The target was flavodoxin from Buchnera aphidicola subsp. Acyrthosiphon pisum.

Target sequence: MKKIGIFFGSDTGNTEKIAKLIQKYIGDNVSCLYDISNTSQKDIEDFNFLIFGVPTWYYGEVQCDWDDFLPTLKKINFSNKIVALFGCGDQEDYSEYFCDAIGTIYDILKKNKANIIGKWSTEDYYFEQSKALLNKKYFYGLILDEDRQANKTEYRIKQWVKQIIPYFNTH

Starting nanobody, numbered sequentially along the chain: QLQLVESGGGLVQAGGSLRLSCTASGSTDGMGWFRQGPGKEREFVAYIFTDDGSTYYADSVKGRFTISRDNAKNTLYLQMNSLKSEDTAVYYCAAFYWENGKYYDVWGKGTRVTVSS

Structure prediction before any mutation:
Amino acid sequence: MKKIGIFFGSDTGNTEKIAKLIQKYIGDNVSCLYDISNTSQKDIEDFNFLIFGVPTWYYGEVQCDWDDFLPTLKKINFSNKIVALFGCGDQEDYSEYFCDAIGTIYDILKKNKANIIGKWSTEDYYFEQSKALLNKKYFYGLILDEDRQANKTEYRIKQWVKQIIPYFNTH
Amino acid sequence: QLQLVESGGGLVQAGGSLRLSCTASGSTDGMGWFRQGPGKEREFVAYIFTDDGSTYYADSVKGRFTISRDNAKNTLYLQMNSLKSEDTAVYYCAAFYWENGKYYDVWGKGTRVTVSS
């Protein structure tokens, strides 16, 4: 039985590619991939461990498939669920909106009582503003920049997976 | 098949210390400790990775607990200092490994820690 649901939205394929790489480091025997555009409420409710991949569009907007899913997401009770977040952004061209969609999703999950894990250091990122900040030292989740820092992506994924893997063992 | 054997649990007064041990019968990619308190869900405590020795701690135990590993003895330790009543739980050793791109985990039977006030 697969324990982990990885749900992503993607337009250019960057977030989908990253989701597949995350699955590779977690293990395909314990995780399933879902495109959020083809996802039902039941698909999410069936997992106790969730990974959400949320790209940010332009000036801080939520990617369209995720935006369409928001009313459904707001209905889900996350009180017995553990959620890790990752997202893509461009810290240089959209420096004032860096990965803002993560903040939008975080707010919904927090209201719905999710246990959100996988906070990520802001070191080595250069941006002006972000709604994805837990505080000055940490983002709410894994932040990736395929435009400016693509050479760091695999290492960042490996380290982030190490941080979240212990939660698979709670079952 | 990988087997894990815990030891070191017991009764201790608040403010005291205990050291838990877990011996693995084979190779692992990571090992850690989890705990389940009375009426509570099982929770992560601490973890150590075999490849680089990196460690991760739950916020509730940071600064008080130290995870370490003796590779020669294939033994994982949890040094628990400044114990509080809320640390009372059954502590489980867990290990995982990847084989052919697949994830596997193994759990010990647990060792009980009781912290009295």

All structures were predicted, and each swap's effect on binding was computed rather than measured.

## Candidate 1

The first candidate was E99->P + Y103->R. E99 had no stable target contact. Y103 lay against the target's V30 and F168 and hydrogen-bonded to N169, while its backbone bonded to N29.

Predicted affinity increased, and this design became the current lead. R103 kept only the contacts with target N29 and V30, and P99 made none. Because these contacts did not explain the gain, one possibility was that proline, which restricts the backbone, steadied the binding loop.

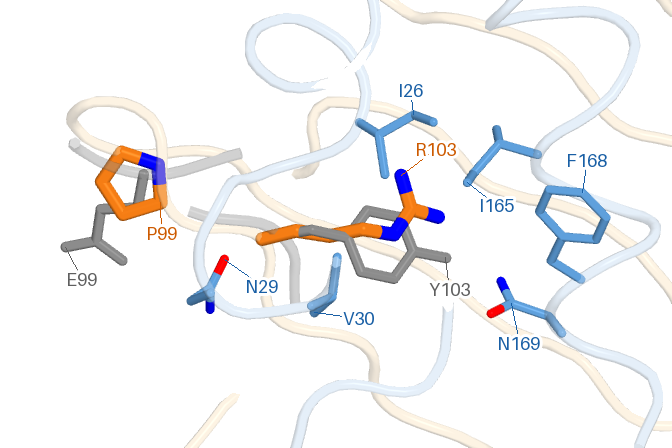
Y103->R + E99->P, with old side chains in gray, new ones in orange, and target residues including N29, V30, F168 and N169 in blue. Only one of the repeated predictions is pictured each time, with dashes for its possible hydrogen bonds; only those that persist from model to model count as bonds in the text.

## Candidate 2

Next came F49->W + D105->E. F49 rested against target K162, and D105 hydrogen-bonded to target N169.

The modelled interaction got stronger, and both swaps were carried forward. W49 bonded to the backbone of target K162 and covered K162, I165 and P166. E105 lay along the target's N169 and T170 and bonded to T170 and H171. The larger indole ring, with its NH donor, probably suited the target helix, although the longer reach of glutamate could also have contributed.

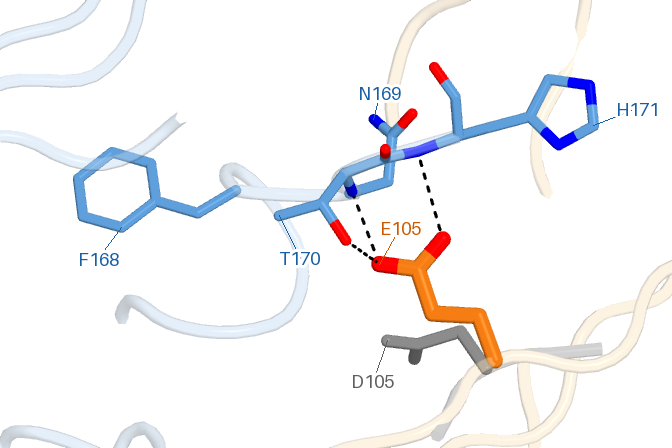
D105->E beside target residues F168, N169, T170 and H171.

## Candidate 3

G30->A + T50->V changed two binder residues that had no lasting contact with the target.

Predicted affinity was essentially unchanged, and the current lead stayed. Neither new side chain engaged the target, which probably explained why these modest changes mattered little.

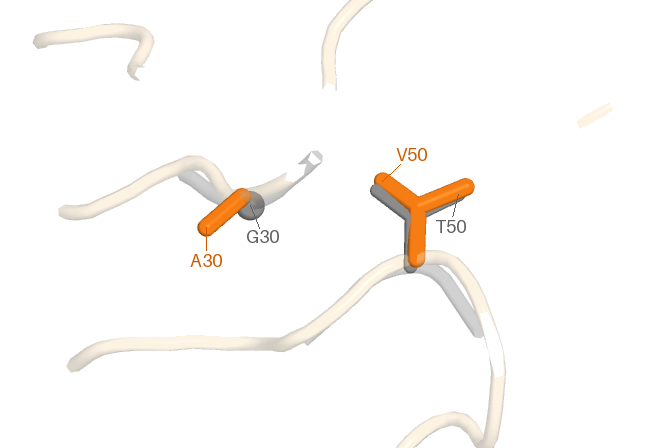
G30->A + T50->V, with no target residue near enough to be drawn.

## Candidate 4

K102->E + R103->F replaced two positive residues. K102 formed a salt bridge with target D28 and touched N29. In the current lead, R103 touched the target's V30 and I165, bonded to the F168 backbone, and held N29 through its own backbone.

The predicted effect was about neutral, and neither swap was kept. The salt bridge and the F168 bond disappeared, but the contacts with target N29, V30 and I165 survived. Either the lost interactions were worth little, or new bonds from binder R42 to the target's tail compensated.

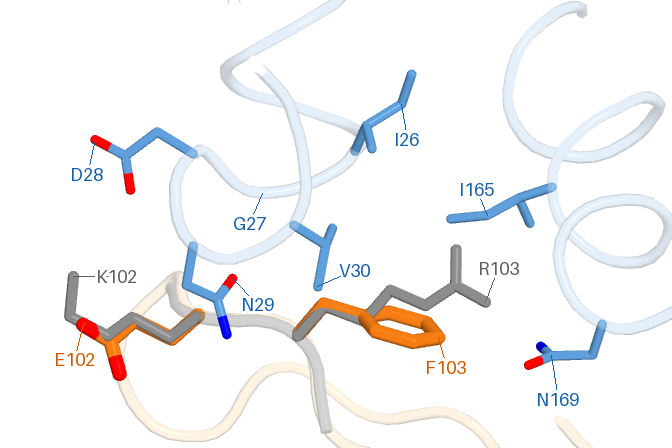
K102->E + R103->F near target residues D28, N29, V30 and I165.

## Candidate 5

P99->E + R103->F paired the same phenylalanine with the original glutamate at 99. P99 had no regular target partner, whereas R103 spanned the target's N29, V30, I165 and F168.

This candidate was expected to be a much weaker binder and was dropped. F103 still met all four residues, and E99 met none. Since F103 had been tolerated in candidate 4, the loss of proline was the likelier cause, perhaps through a change in loop shape. The two candidates also differed at 102, however, so the comparison was imperfect.

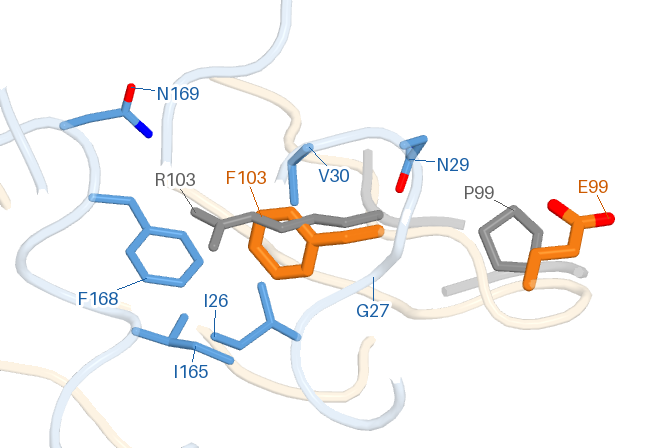
P99->E + R103->F with target residues N29, V30, I165 and F168.

## Candidate 6

In D51->W + R103->F, the first swap replaced an aspartate that formed a salt bridge with target K162. The second again replaced the arginine lying against target V30 and I165.

Predicted affinity was far lower than for the current lead, which was retained. W51 leaned on K162 with no charge to pair with it, binder Y56 lost its own contact with that lysine, and F103 did not reach target I165. A bulky neutral ring was plausibly a poor substitute for an acid beside a lysine, though the swap was not tested alone.

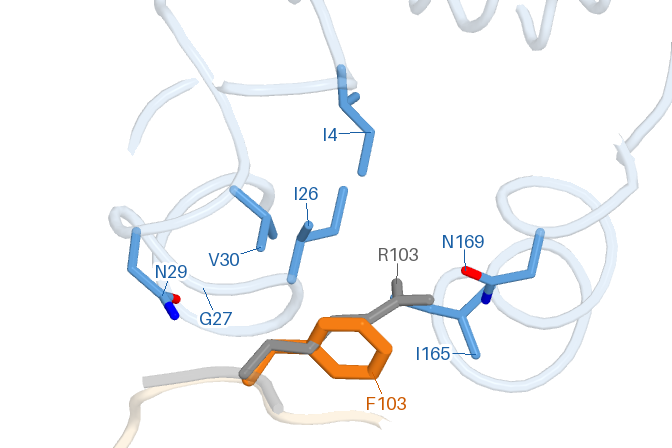
R103->F among target residues I26, N29, V30 and I165.

## Candidate 7

F96->H + R103->I altered a ring that touched target N169, along with the arginine that contacted target N29, V30, I165 and F168.

The modelled interaction stayed about as strong, leaving the current lead in place. H96 shifted to target I165, while I103 kept the backbone bond to N29 and touched V30 and T170. Position 96 apparently accepted a compact ring, and position 103 did not seem to require a charge.

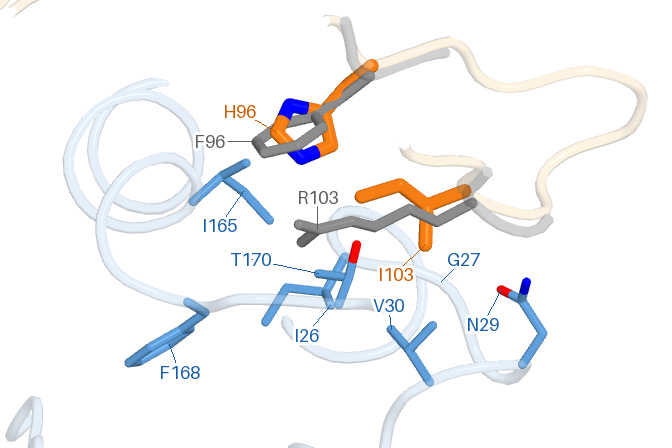
F96->H + R103->I near target residues N29, V30, I165 and T170.

## Candidate 8

S54->F + F96->W enlarged two side chains. S54 only grazed target K162, and F96 sat against target N169.

The predicted effect was strongly negative, and the pair was discarded. F54 found no stable partner, and W96 moved onto target I165. Binder F44 lost target Y167, and binder Y56 lost target K162 and Q163. The added bulk may have shifted the nanobody on the helix, with either swap potentially responsible.

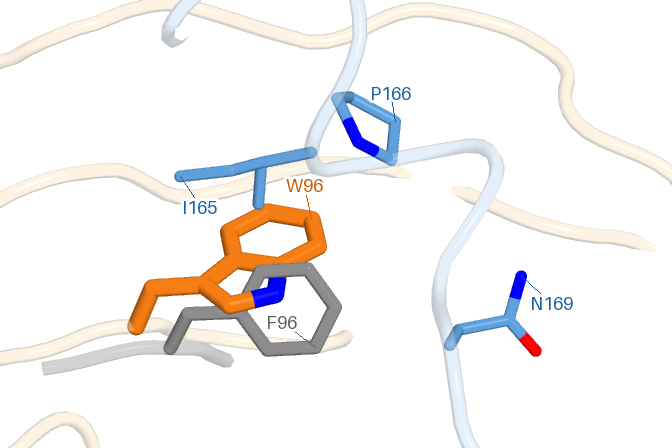
F96->W beside target residues I165, P166 and N169.

## Candidate 9

F96->Y + Y97->W changed adjacent aromatics. Of the two, only F96 consistently touched the target, at N169.

Predicted affinity decreased sharply, so the current lead remained. Y96 merely brushed N169, and W97 made no stable contact. These small changes did not account for so large a loss, but together with candidate 8 they suggested that position 96 had little room for anything larger than phenylalanine.

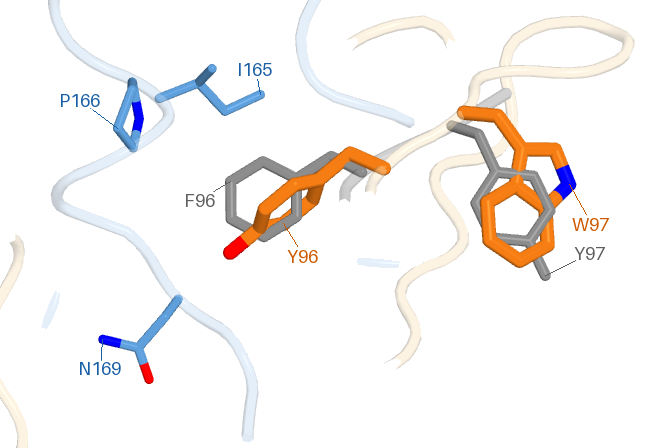
F96->Y + Y97->W with target residues I165, P166 and N169.

## Candidate 10

The next pair was W98->M + E105->S. W98 bonded to the backbone of target I26 and lay against I165. E105 touched target N169 and T170 and bonded to T170 and H171.

The modelled interaction got slightly weaker, and the swaps were not adopted. M98, lacking the indole NH, only skimmed target residues K24 to G27, while S105 bonded to N169. New bonds from binder R103 to the backbone of target Y25 and I26 may have softened the loss.

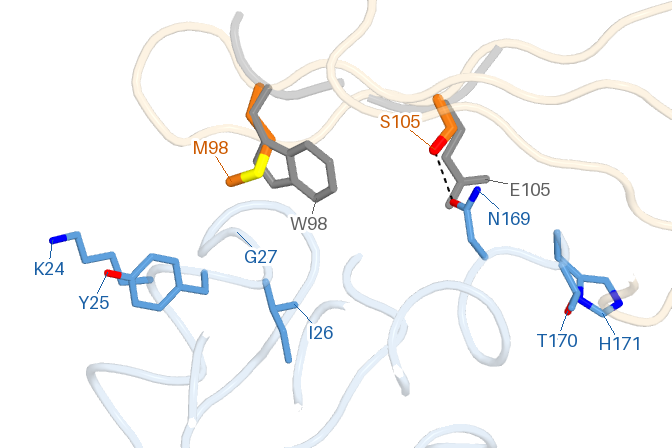
W98->M + E105->S with target residues K24 to G27 and N169 to H171.

## Candidate 11

R103->M + E105->S removed two charges. R103 had contacted target N29, V30, I165 and F168, and E105 the target's tail from N169 to H171.

Predicted affinity held roughly level, and the current lead was unchanged. M103 preserved all but the F168 bond, and S105 bonded to the backbone of target T170. Methionine presumably stood in for the nonpolar stem of arginine, and the several hydrogen bonds of glutamate appeared dispensable.

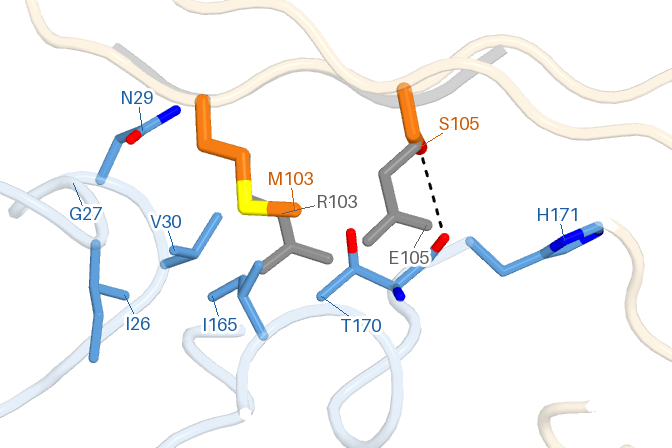
R103->M + E105->S near target residues N29, V30, I165, T170 and H171.

## Candidate 12

W49->Y + E105->H exchanged the tryptophan covering target K162, I165 and P166 and the glutamate bonded to target T170 and H171.

The result was expected to be a weaker binder and was set aside. Y49 still touched K162 and bonded to its backbone but lost I165 and P166. H105 retained only a bond to the H171 backbone. Given the tolerance at 105 in candidate 11, reduced coverage of the helix seemed the better explanation.

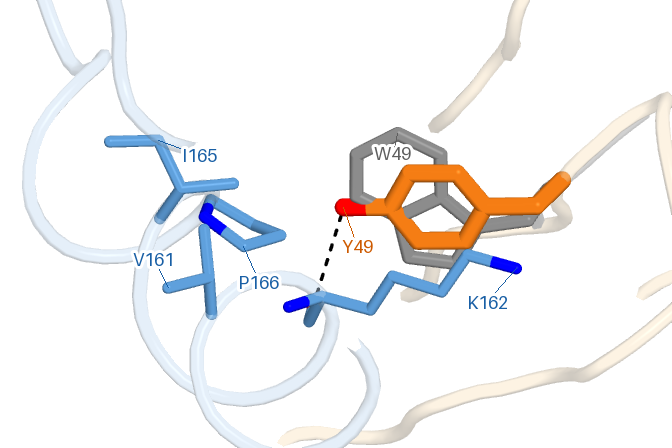
W49->Y beside target residues V161, K162, I165 and P166.

## Candidate 13

F96->Y + R103->S added a hydroxyl to the ring beside target N169 and shortened the side chain that reached target V30, I165 and F168.

Predicted affinity was much lower, and neither swap was retained. Both new residues bonded to the backbone of target I26, and Y96 touched I165, while binder W98 lost those same two contacts. S103 kept target N29 and V30. The newcomers may have displaced W98, and a second large loss with Y96 cast further suspicion on tyrosine there.

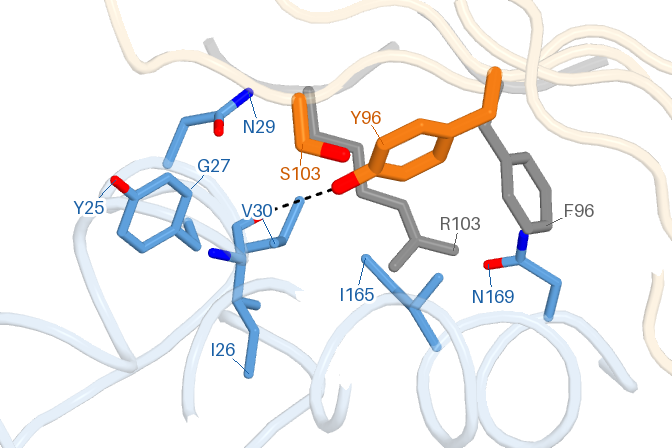
F96->Y + R103->S among target residues I26, N29, V30, I165 and N169.

## Candidate 14

R103->N + E105->Q introduced two neutral amides. The arginine had linked the target's N29 and V30 with I165 and F168, and the glutamate had engaged its tail.

The predicted effect was negative, so the current lead stood. N103 kept target N29 and V30, gave up I165 and F168, and bonded to the I26 backbone. Q105 bonded to target N169 and H171. Binder W98 again lost I26 and I165, suggesting that a short polar residue at 103 competed with it.

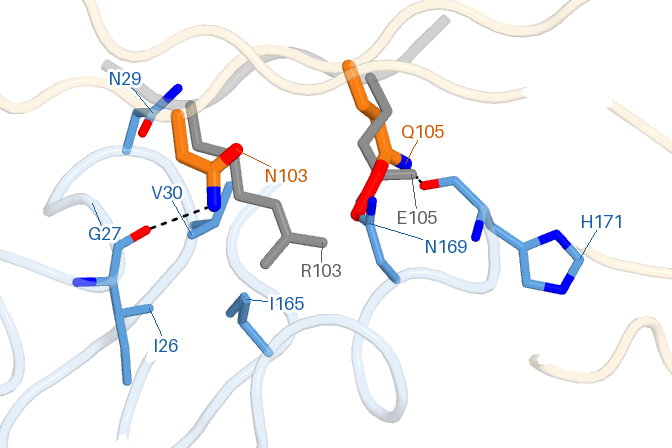
R103->N + E105->Q near target residues I26, N29, V30, N169 and H171.

## Candidate 15

Y97->W + E105->A changed a tyrosine with no persistent target contact and the glutamate that met target N169, T170 and H171.

Predicted affinity increased slightly, making this the current lead. W97 remained without a partner, and A105 scarcely reached H171. Elsewhere, binder G101 gained a backbone bond with target D28, and binder R103 traded target I165 and F168 for a bond to N169. Glutamate's bonds may not have repaid the cost of removing water from its charge, but neither swap was isolated. The tolerance of W97 also pointed to Y96 as the problem in candidate 9.

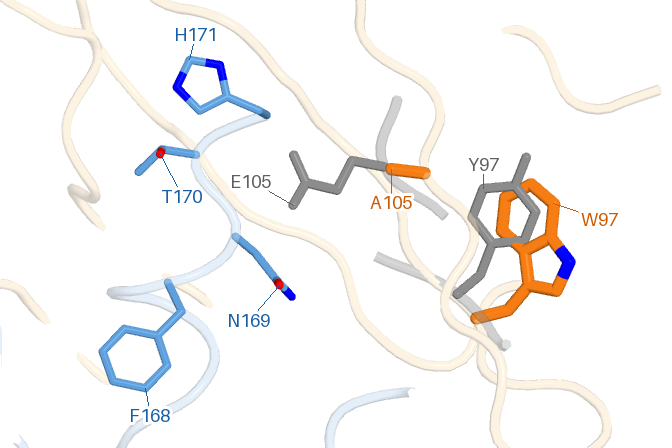
Y97->W + E105->A with target residues F168, N169, T170 and H171.

## What the predictions favored

The best design overall carried F49->W + Y97->W + E99->P + Y103->R + D105->A. Its predicted affinity was far higher than that of the starting nanobody, and its interface was modelled with confidence.

Final sequence: QLQLVESGGGLVQAGGSLRLSCTASGSTDGMGWFRQGPGKEREFVAYIWTDDGSTYYADSVKGRFTISRDNAKNTLYLQMNSLKSEDTAVYYCAAFWWPNGKRYAVWGKGTRVTVSS

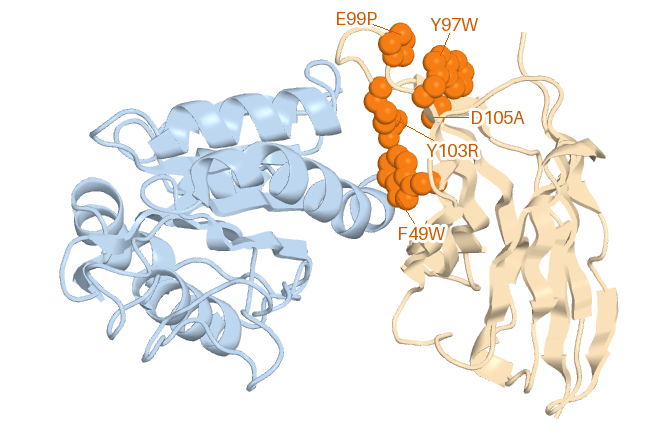
The whole final complex, with the target in pale blue, the binder in pale orange, and side chains that differ from the start as orange spheres.

The predictions favored aromatic coverage of the target's last helix and tail. Binder F44, Y47, W49 and Y56 covered the helix face from K162 to Y167, with tryptophan apparently best at 49, while binder F34, F96 and W107 gathered around target N169. The binder's acidic D51 and D52 paired with target K162.

The target stretch from Y25 to V30 was held by binder W98, G101, K102 and R103, largely through hydrogen bonds involving backbone atoms. In this binder loop, the predictions favored tryptophan at 98, proline at 99, and arginine or a sizeable nonpolar side chain at 103. Alanine sufficed at 105.

The changes to avoid, each inferred from paired swaps, were tyrosine or tryptophan at 96, a bulky neutral residue at 51, loss of the proline at 99, and short polar residues at 103. Extra hydrogen bonds to the target's tail were an unreliable guide to predicted affinity.